Q: What surface of the target, the uncharacterized protein aq_1176 from Aquifex aeolicus, does this antibody Fv cover?

Target: MATKAIPKEQWEKYFDNLSKNLPAVEVQLEVVDKEIGDQVEVEYSPLLGLSYDPKDDVFEIQFRETHDHLIYHPKEIYVEEEDGKITTIEVVDKEGTRYILRIKPAIPLPE

Starting design: VH: QITLKESGPTLVKPTQTLTLTCTFSGFSSSGSIKGVSWIRQPPGKALEWLALIYSDDDKYNNPSLKSRLTVTKDTSKNQVVLTMTNMDPVDTATYYCARIYGFRALIYWGQGTLVTVSS VL: DIQMTQSPSSLSTSVGDRVTITCRASQGIKNVLAWYQQKPGKAPKLLIYEVSNLQSGVASRFSGSGSGTDFTFTISSLQPEDVATYFCQQGRSDPYTFGQGTKLEIK

This is the structural model for those sequences.
């Protein structure tokens, strides 16, 4: 198991490539904040795609059966890998709120 | 859960500068004040967003109010301060501070303070 | 600025009735839309964010739907404590903008 920080200059390409060949997976979205508390925003649901829009500085999570989620001003993005596949993506915004995407089953690395 | 409370004068004369303070209590971060927005509501009218300050001191003001607005924070006192210059009777409103949520919503609001601008 | 237009401006209905309030944005706001409840003399309270996500502690009779520019807020069965003014808000673009409000009363 390894956790890697993805450099911000690579985000747009990284997530475009990840989403290009995205297999059928479900993603749970949990939001964790020291002041606001923890809650599961989306129970495991089919994922359509992930993207970063550098113009608006927004990380977008696209689900098939529920609405999309826009995370403004992401500061750090971490990817957790097991056996060369991604199991978890964590986005930390500049306010310190953590957005944890747990992926089932694990998905291939984009490159 | 954090709580927010607005404080400052309730009566201001035209042309004067208004200074309002938003004080946080409850759950405390390590000397950091998270994103706070100022909003006002004239009596019987819609809410109007005024300004936003993030934890990294990035600041955004409503362009319709030009350079009348200044937002600062004092982390040692858990306070965010709004300064609004050249007050006018049309600026009479209840002023709120609110904690922003990461999905661009205003999750926790102070109780508000009515500011009346009159001679 | 993105204008938010609410309809109706006021509504009077009976306990137990279904209430529907609409909000229209002057341009696409994706899903960056929230709904607030405000009782007289009180601050607004966040009910719904991201179109349809209930804020913690909000009753399940409240719901939201819509996309793009057209959004709907629903109370499935009106309760006496729901008498308030309701506002939508977009956060897609600065400045954040609010609907003019819908005053909800019981007959």
């Amino acid at each position: 198991m390894a956790t890697k920080a993805i450099p911000k200059e690579q985000w747009e390409k990284y997530f475009d490539n990840l989403s290009k060949n995205l297999p059928a997976v479900e993603v749970q979205l949990e939001v964790v904040d020291k002041e606001i508390g923890d809650q599961v925003e989306v129970e495991y649901s089919p994922l359509l795609g992930l993207s970063y829009d550098p113009k608006d500085d927004v990380f977008e999570i696209q689900f098939r059966e529920t609405h999309d989620h826009l995370i403004y001003h992401p500061k750090e993005i971490y990817v957790e890998e097991e056996d060369g596949k991604i199991t978890t993506i964590e986005v930390v915004d500049k306010e310190g709120t953590r957005y944890i995407l747990r992926i089932k089953p694990a998905i291939p690395l984009p490159e | 859960q954090i709580t927010l409370k607005e404080s400052g004068p309730t009566l201001v004369k035209p042309t004067q500068t208004l200074t309002l303070t938003c004080t946080f209590s409850g759950f405390s971060s390590s000397g950091s004040i998270k994103g706070v927005s100022w909003i006002r509501q004239p009596p019987g009218k819609a809410l109007e967003w005024l300004a936003l300050i993030y934890s990294d001191d990035d600041k955004y003001n409503n362009p319709s109010l030009k350079s009348r607005l200044t937002v600062t924070k004092d982390t040692s006192k858990n306070q965010v301060v709004l300064t609004m210059t050249n007050m006018d009777p049309v600026d009479t409103a209840t002023y709120y501070c609110a904690r922003i949520y990461g999905f661009r919503a205003l999750i926790y609001w102070g109780q508000g303070t009515l500011v009346t601008v009159s001679s | 600025d993105i204008q938010m237009t609410q309809s109706p401006s006021s509504l009077s209905t009976s306990v137990g009735d279904r209430v529907t309030i609409t909000c229209r944005a002057s341009q696409g706001i994706k899903n960056v839309l929230a709904w607030y409840q405000q009782k007289p003399g009180k601050a607004p309270k966040l009910l719904i964010y991201e179109v349809s996500n209930l804020q913690s502690g909000v009753a399940s009779r409240f719901s939201g739907s819509g996309s793009g520019t057209d959004f709907t807020f629903t109370i499935s069965s009106l309760q006496p404590e729901d008498v308030a003014t309701y506002f939508c808000q977009q956060g897609r673009s600065d400045p954040y903008t609010f609907g003019q409000g819908t005053k909800l009363e019981i007959k």

A: It covers several strands and their neighbouring loops, where acidic D33, E35, E41 and E95 mix with nonpolar V31, I36 and L70, aromatic Y72 and Y99, and basic K94. All structures and binding outcomes here come from computer prediction, with nothing measured in an experiment. Binder residues are marked VH or VL, unmarked residues are the target's, and numbering runs sequentially along each chain.

Q: VL N53 in CDR-L2 hydrogen bonds to E41. What does VL N53->T do?

A: It is predicted to be neutral, so the starting design remains the parent, the best design so far. Threonine rests against E41 without the hydrogen bond, which suggests that bond is dispensable or offset elsewhere.

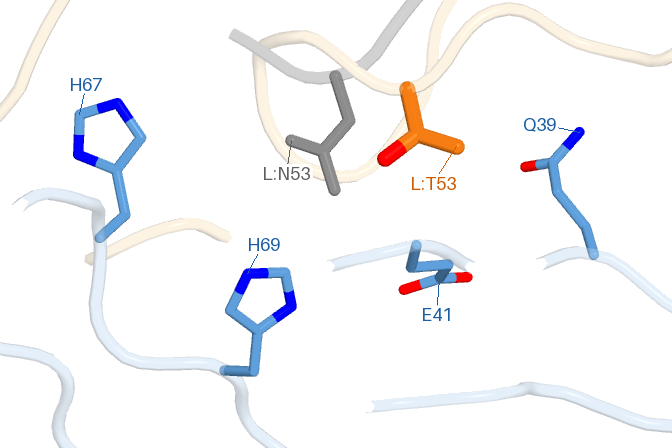
VL N53->T, with the old side chain gray, the new one orange, and target Q39, E41, H67 and H69 blue. These views use one predicted model apiece and draw its polar contacts as dashes; the text goes by what most predictions agree on, which may be fewer bonds.

Q: What about VH G35->A / VL N53->S? The glycine, in CDR-H1, bonds to E95 through its backbone, and the asparagine bonds to E41.

A: Computed binding goes up, and this variant becomes the parent. Both hydrogen bonds survive, and the alanine also packs against E95. A snugger fit may help, but neither mutation can take the credit alone.

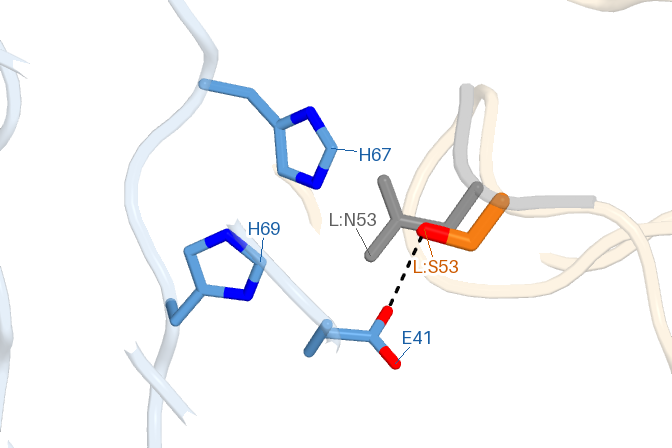
VL N53->S beside target E41, H67 and H69.

Q: VH Y54 in CDR-H2 lies against H73, K94 and E95 and hydrogen bonds to H73, while VH R99 in CDR-H3 forms a salt bridge with E35. How does VH Y54->S / VH R99->H fare?

A: It scores far below the parent. The serine only grazes K94 and E95, and the histidine hardly reaches I36. Losing the ring's packing and the charge pair probably explains this, in unknown shares.

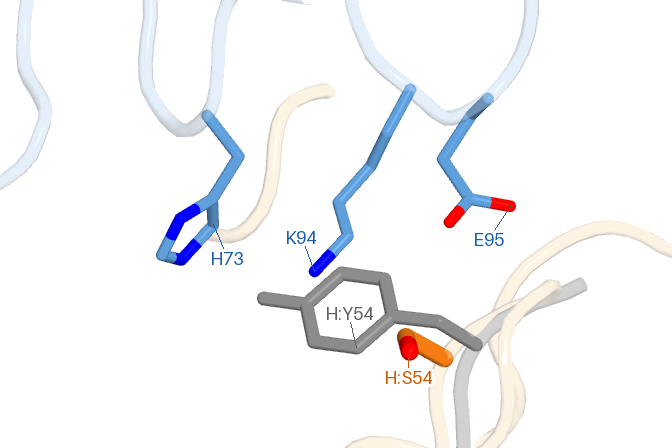
VH Y54->S beside target H73, K94 and E95.

Q: And VH F103->K / VL Y49->T? The CDR-H3 phenylalanine touches V31, E41 and Y99, and the framework tyrosine hydrogen bonds to Q39 and E41.

A: Predicted affinity is much lower. Lysine pairs with E41 and bonds to H69, but threonine makes no lasting contact. The new salt bridge apparently cannot replace what the aromatic residues supply together.

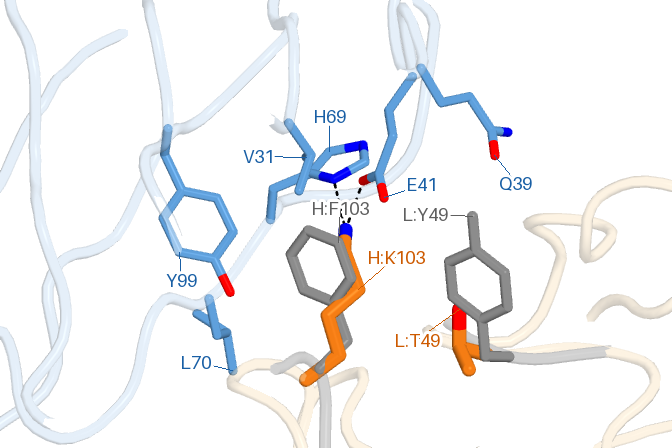
VH F103->K / VL Y49->T with target V31, Q39, E41, H69, L70 and Y99.

Q: What happens with VH Y54->D alone, replacing the ring against H73, K94 and E95?

A: The modelled interface deteriorates. Aspartate forms a salt bridge with K94 but sits near the like charge of E95, and VH D56 loses its own bridge to K94. Another acid seems a poor substitute for a broad, neutral ring.

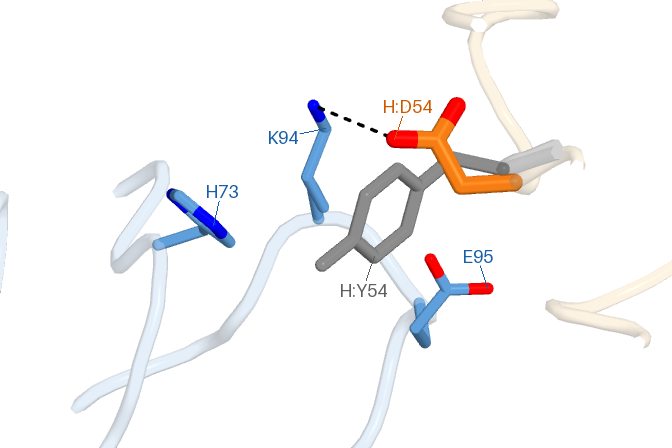
VH Y54->D beside target H73, K94 and E95.

Q: VL G91 in CDR-L3 only brushes Y72. What comes of VL G91->I?

A: Computed binding goes down. The isoleucine's backbone bonds to Y72, but VH R104 loses its packing there. The added bulk may unsettle neighbouring contacts.

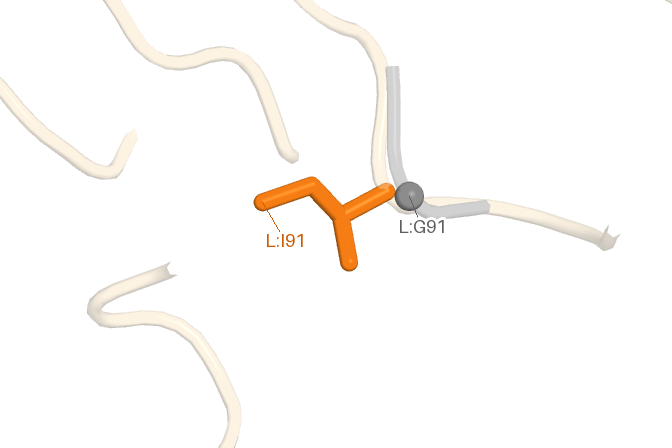
VL G91->I, with no target residue near enough to draw.

Q: How about VH Y54->D / VL G91->S, changing both the ring beside K94 and the glycine near Y72?

A: This variant scores far below the parent. Aspartate again pairs with K94 close to E95, and serine scarcely meets Y72. The drop exceeds that for the aspartate alone, suggesting the serine adds a cost, though its contacts do not show why.

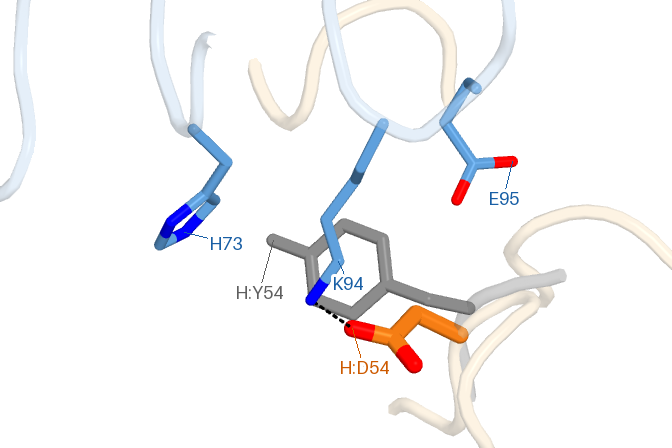
VH Y54->D with target H73, K94 and E95.

Q: VH D56 in CDR-H2 packs against K94 and forms a salt bridge with it. What does VH D56->Y do?

A: It is predicted to be strongly deleterious. Tyrosine still touches K94 but cannot pair with its charge, and VH Y54 loses its packing against K94 and E95. The aspartate probably anchors this part of the loop.

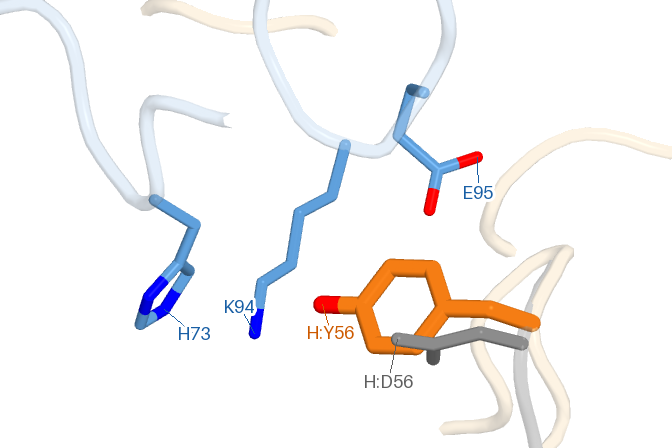
VH D56->Y beside target H73, K94 and E95.

Q: VH Y101 in CDR-H3 touches I36 and bonds to Q39, while VL N31 in CDR-L1 touches H67 and bonds to the D68 backbone. What about VH Y101->G / VL N31->S?

A: Predicted affinity is about unchanged, and the parent stays. Glycine has no stable contact, serine keeps the D68 bond, and VH F103 gains packing against H69 and L70. Either both mutations matter little or their effects cancel.

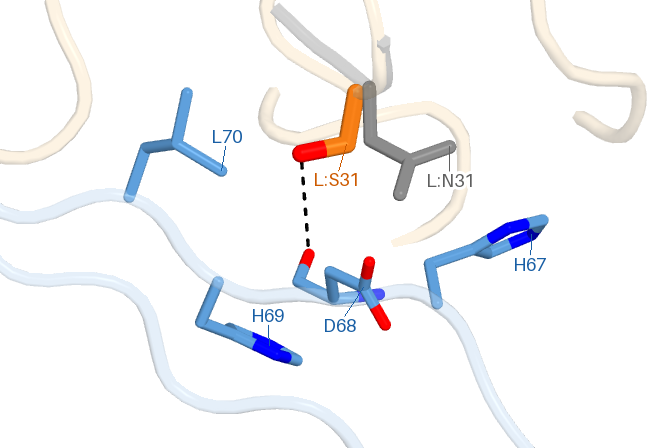
VL N31->S beside target H67, D68, H69 and L70.

Q: VH R104 in CDR-H3 lies against Y72. How does VH R104->M compare?

A: It scores below the parent. Methionine also lies against Y72, while elsewhere VH K34 loses its salt bridge to D33. Arginine's charge may suit this acidic surface, but the local contacts do not explain the difference.

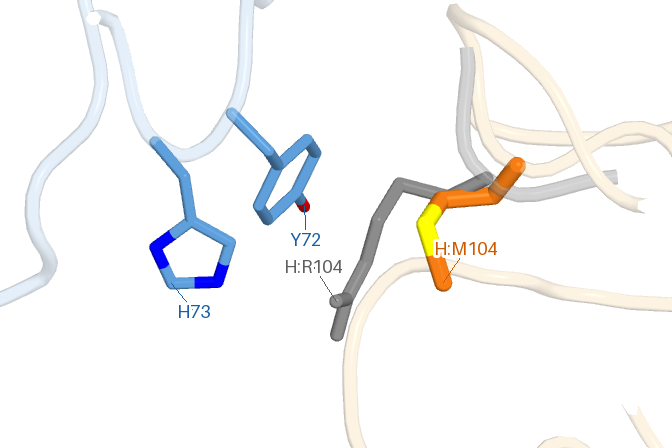
VH R104->M beside target Y72 and H73.

Q: VH K34 in CDR-H1 pairs with D33 and touches E35. What follows from VH K34->H?

A: Computed binding goes down sharply, and the Fv can no longer be placed reliably on the target, so no new contacts can be read. Histidine is shorter and mostly uncharged, which likely leaves those acids without a suitable partner.

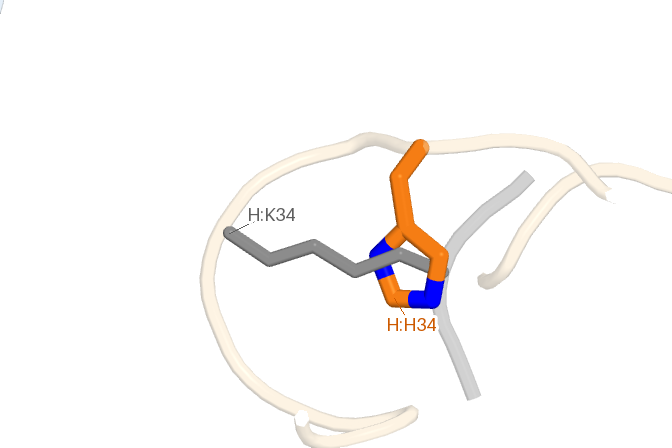
VH K34->H, with the old binder laid onto the new pose and no target residue near enough to draw.

Q: VH G102 in CDR-H3 makes only glancing contact with D93 and Y99. What about VH G102->P?

A: The modelled interface improves slightly, making this the new parent. Proline nestles against I36, T97 and Y99. Its ring probably fills spare room and may also stiffen the loop.

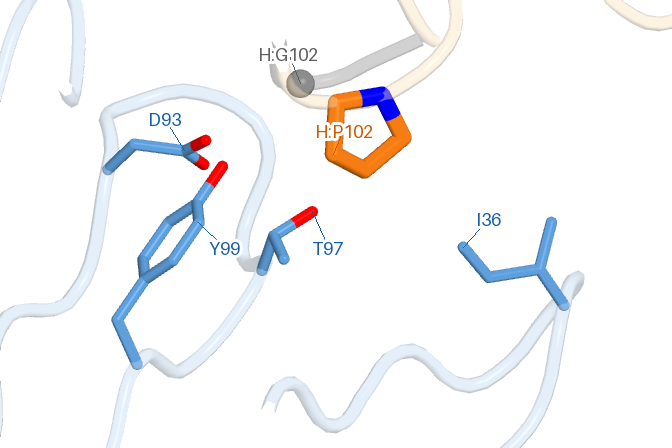
VH G102->P among target I36, D93, T97 and Y99.

Q: And VH D56->Y / VL V32->I? The aspartate pairs with K94, and the CDR-L1 valine skims L70 and Y72.

A: Predicted affinity is far lower, and the arrangement of the complex is too uncertain to describe. The tyrosine alone is very costly in the previous parent, so the lost charge pair is a likely cause. The isoleucine's effect is unknown.

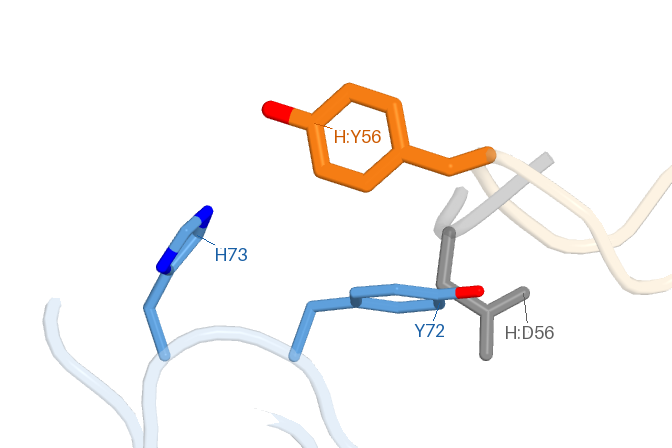
VH D56->Y, with the old binder laid onto the new pose, near target Y72 and H73.

Q: What does VH R104->I do in place of the arginine against Y72?

A: It is predicted to be deleterious. Isoleucine keeps contact with Y72, but VH Y101 slips off I36 and VH P102 off T97. As with methionine, hydrophobic contact alone seems unable to replace the arginine.

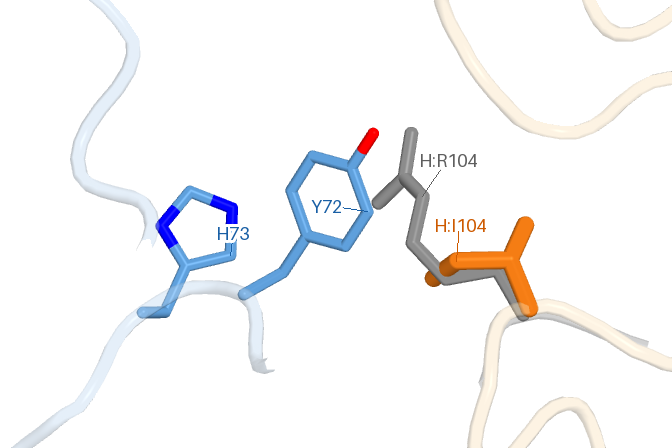
VH R104->I beside target Y72 and H73.

Q: VH A35 packs against E95 and bonds to it through the backbone, and VH R104 meets Y72. How does VH A35->G / VH R104->M fare?

A: The modelled interface deteriorates. Glycine keeps the backbone bond but loses the packing, and methionine still meets Y72. Since the methionine is already unfavourable alone in the previous parent, this does not establish what the alanine is worth.

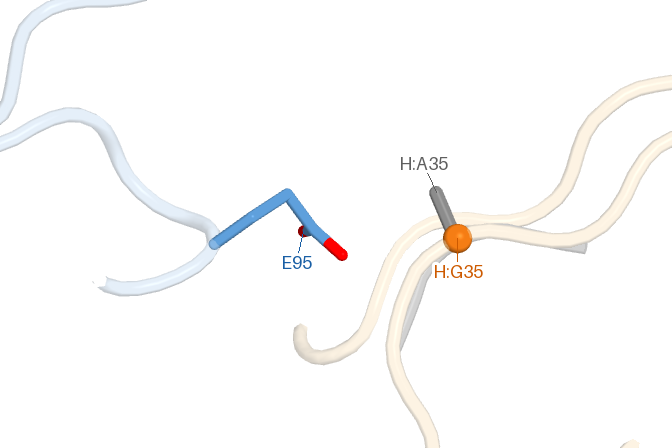
VH A35->G beside target E95.

Q: VL R92 in CDR-L3 forms a salt bridge with target D56, touches L70 and hydrogen bonds to Y72. What about VL R92->N?

A: Computed binding goes down. Asparagine keeps a side-chain bond to Y72 but loses the backbone bond, the salt bridge and the L70 contact. It probably lacks the necessary reach and charge.

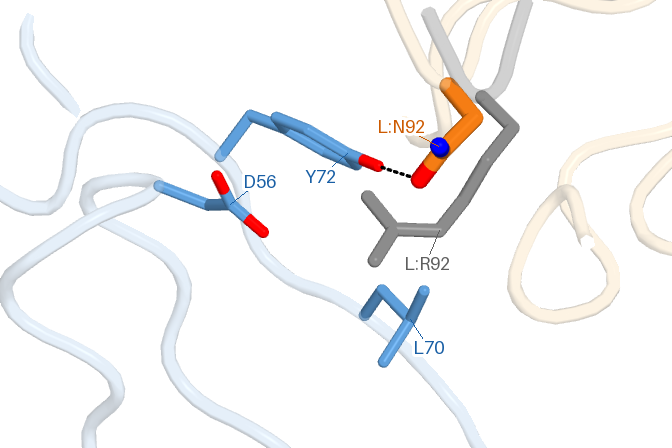
VL R92->N beside target D56, L70 and Y72.

Q: What does VL N31->S do by itself, where the asparagine touches H67 and bonds to the D68 backbone?

A: It scores above the parent and is carried forward. Serine keeps both contacts, so they do not explain the gain. Elsewhere VH F103 reaches L70, and VL E50 no longer sits close to the like charge of E41, so the smaller residue may let its neighbours settle. Similar shifts accompany the neutral pairing with VH Y101->G, where losing the tyrosine may mask a benefit, although that parent differs.

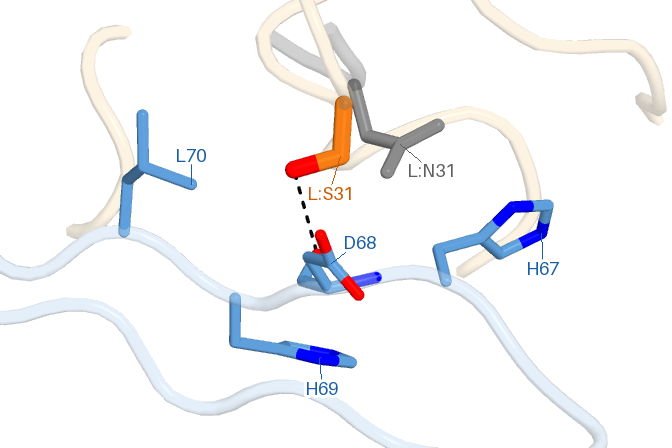
VL N31->S with target H67, D68, H69 and L70.

Q: VH F103 now touches V31, E41, H69, L70 and Y99. What comes of VH F103->H?

A: Predicted affinity is lower. Histidine bonds to E41 and stays against H69, but gives up V31, L70 and Y99. As with lysine, a polar link to E41 appears a poor exchange for nonpolar packing.

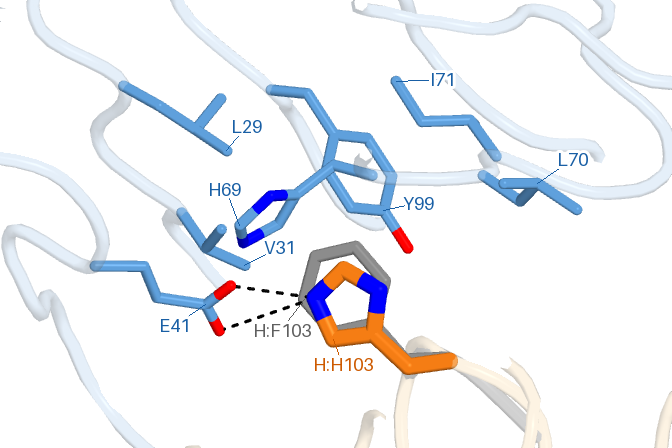
VH F103->H among target L29, V31, E41, H69, L70, I71 and Y99.

Q: Which design ranks highest overall?

A: The variant carrying VH G35->A / VH G102->P / VL N31->S / VL N53->S. It scores far above the starting design, and its interface is predicted with confidence.

Final design: VH: QITLKESGPTLVKPTQTLTLTCTFSGFSSSGSIKAVSWIRQPPGKALEWLALIYSDDDKYNNPSLKSRLTVTKDTSKNQVVLTMTNMDPVDTATYYCARIYPFRALIYWGQGTLVTVSS VL: DIQMTQSPSSLSTSVGDRVTITCRASQGIKSVLAWYQQKPGKAPKLLIYEVSSLQSGVASRFSGSGSGTDFTFTISSLQPEDVATYFCQQGRSDPYTFGQGTKLEIK

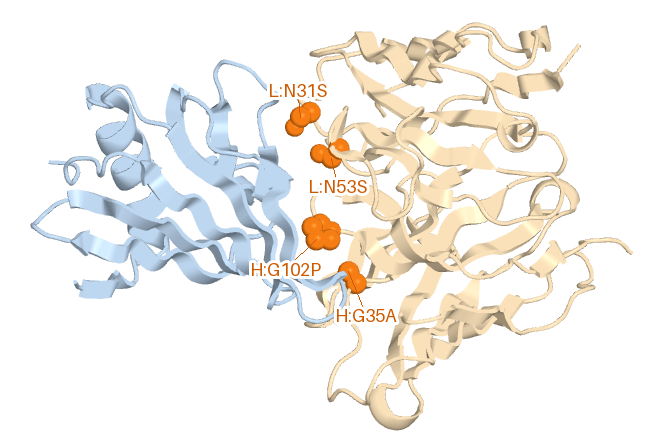
The whole final complex, with the target pale blue, the binder pale orange and side chains that differ from the start as orange spheres.

Q: What does this target want from a binder?

A: The predictions favor complementary charges around a well-packed CDR-H3. Long basic side chains meet the target's acids: VH K34 with D33, VH R99 with E35, VL K30 with E60 and VL R92 with target D56. Acidic VH D56 and VH D58 hold K94. Single mutations support the roles of VH K34, VH D56 and VL R92 most directly.

For packing, they favor phenylalanine at VH 103 against V31, L70 and Y99, tyrosine at VH 54 across H73, K94 and E95, and arginine at VH 104 against Y72, with a slight gain from proline at VH 102. VL Y49 bonds to Q39 and E41, though its contribution is not isolated. Small residues suit the remaining sites: serine at VL 31, glycine at VL 91 and, judged as a pair, alanine at VH 35 with serine at VL 53.

The changes to avoid, by these predictions, are breaking the charge pairs, trading VH Y54 or VH F103 for polar or charged residues, putting a nonpolar residue at VH 104 and adding bulk at VL 91.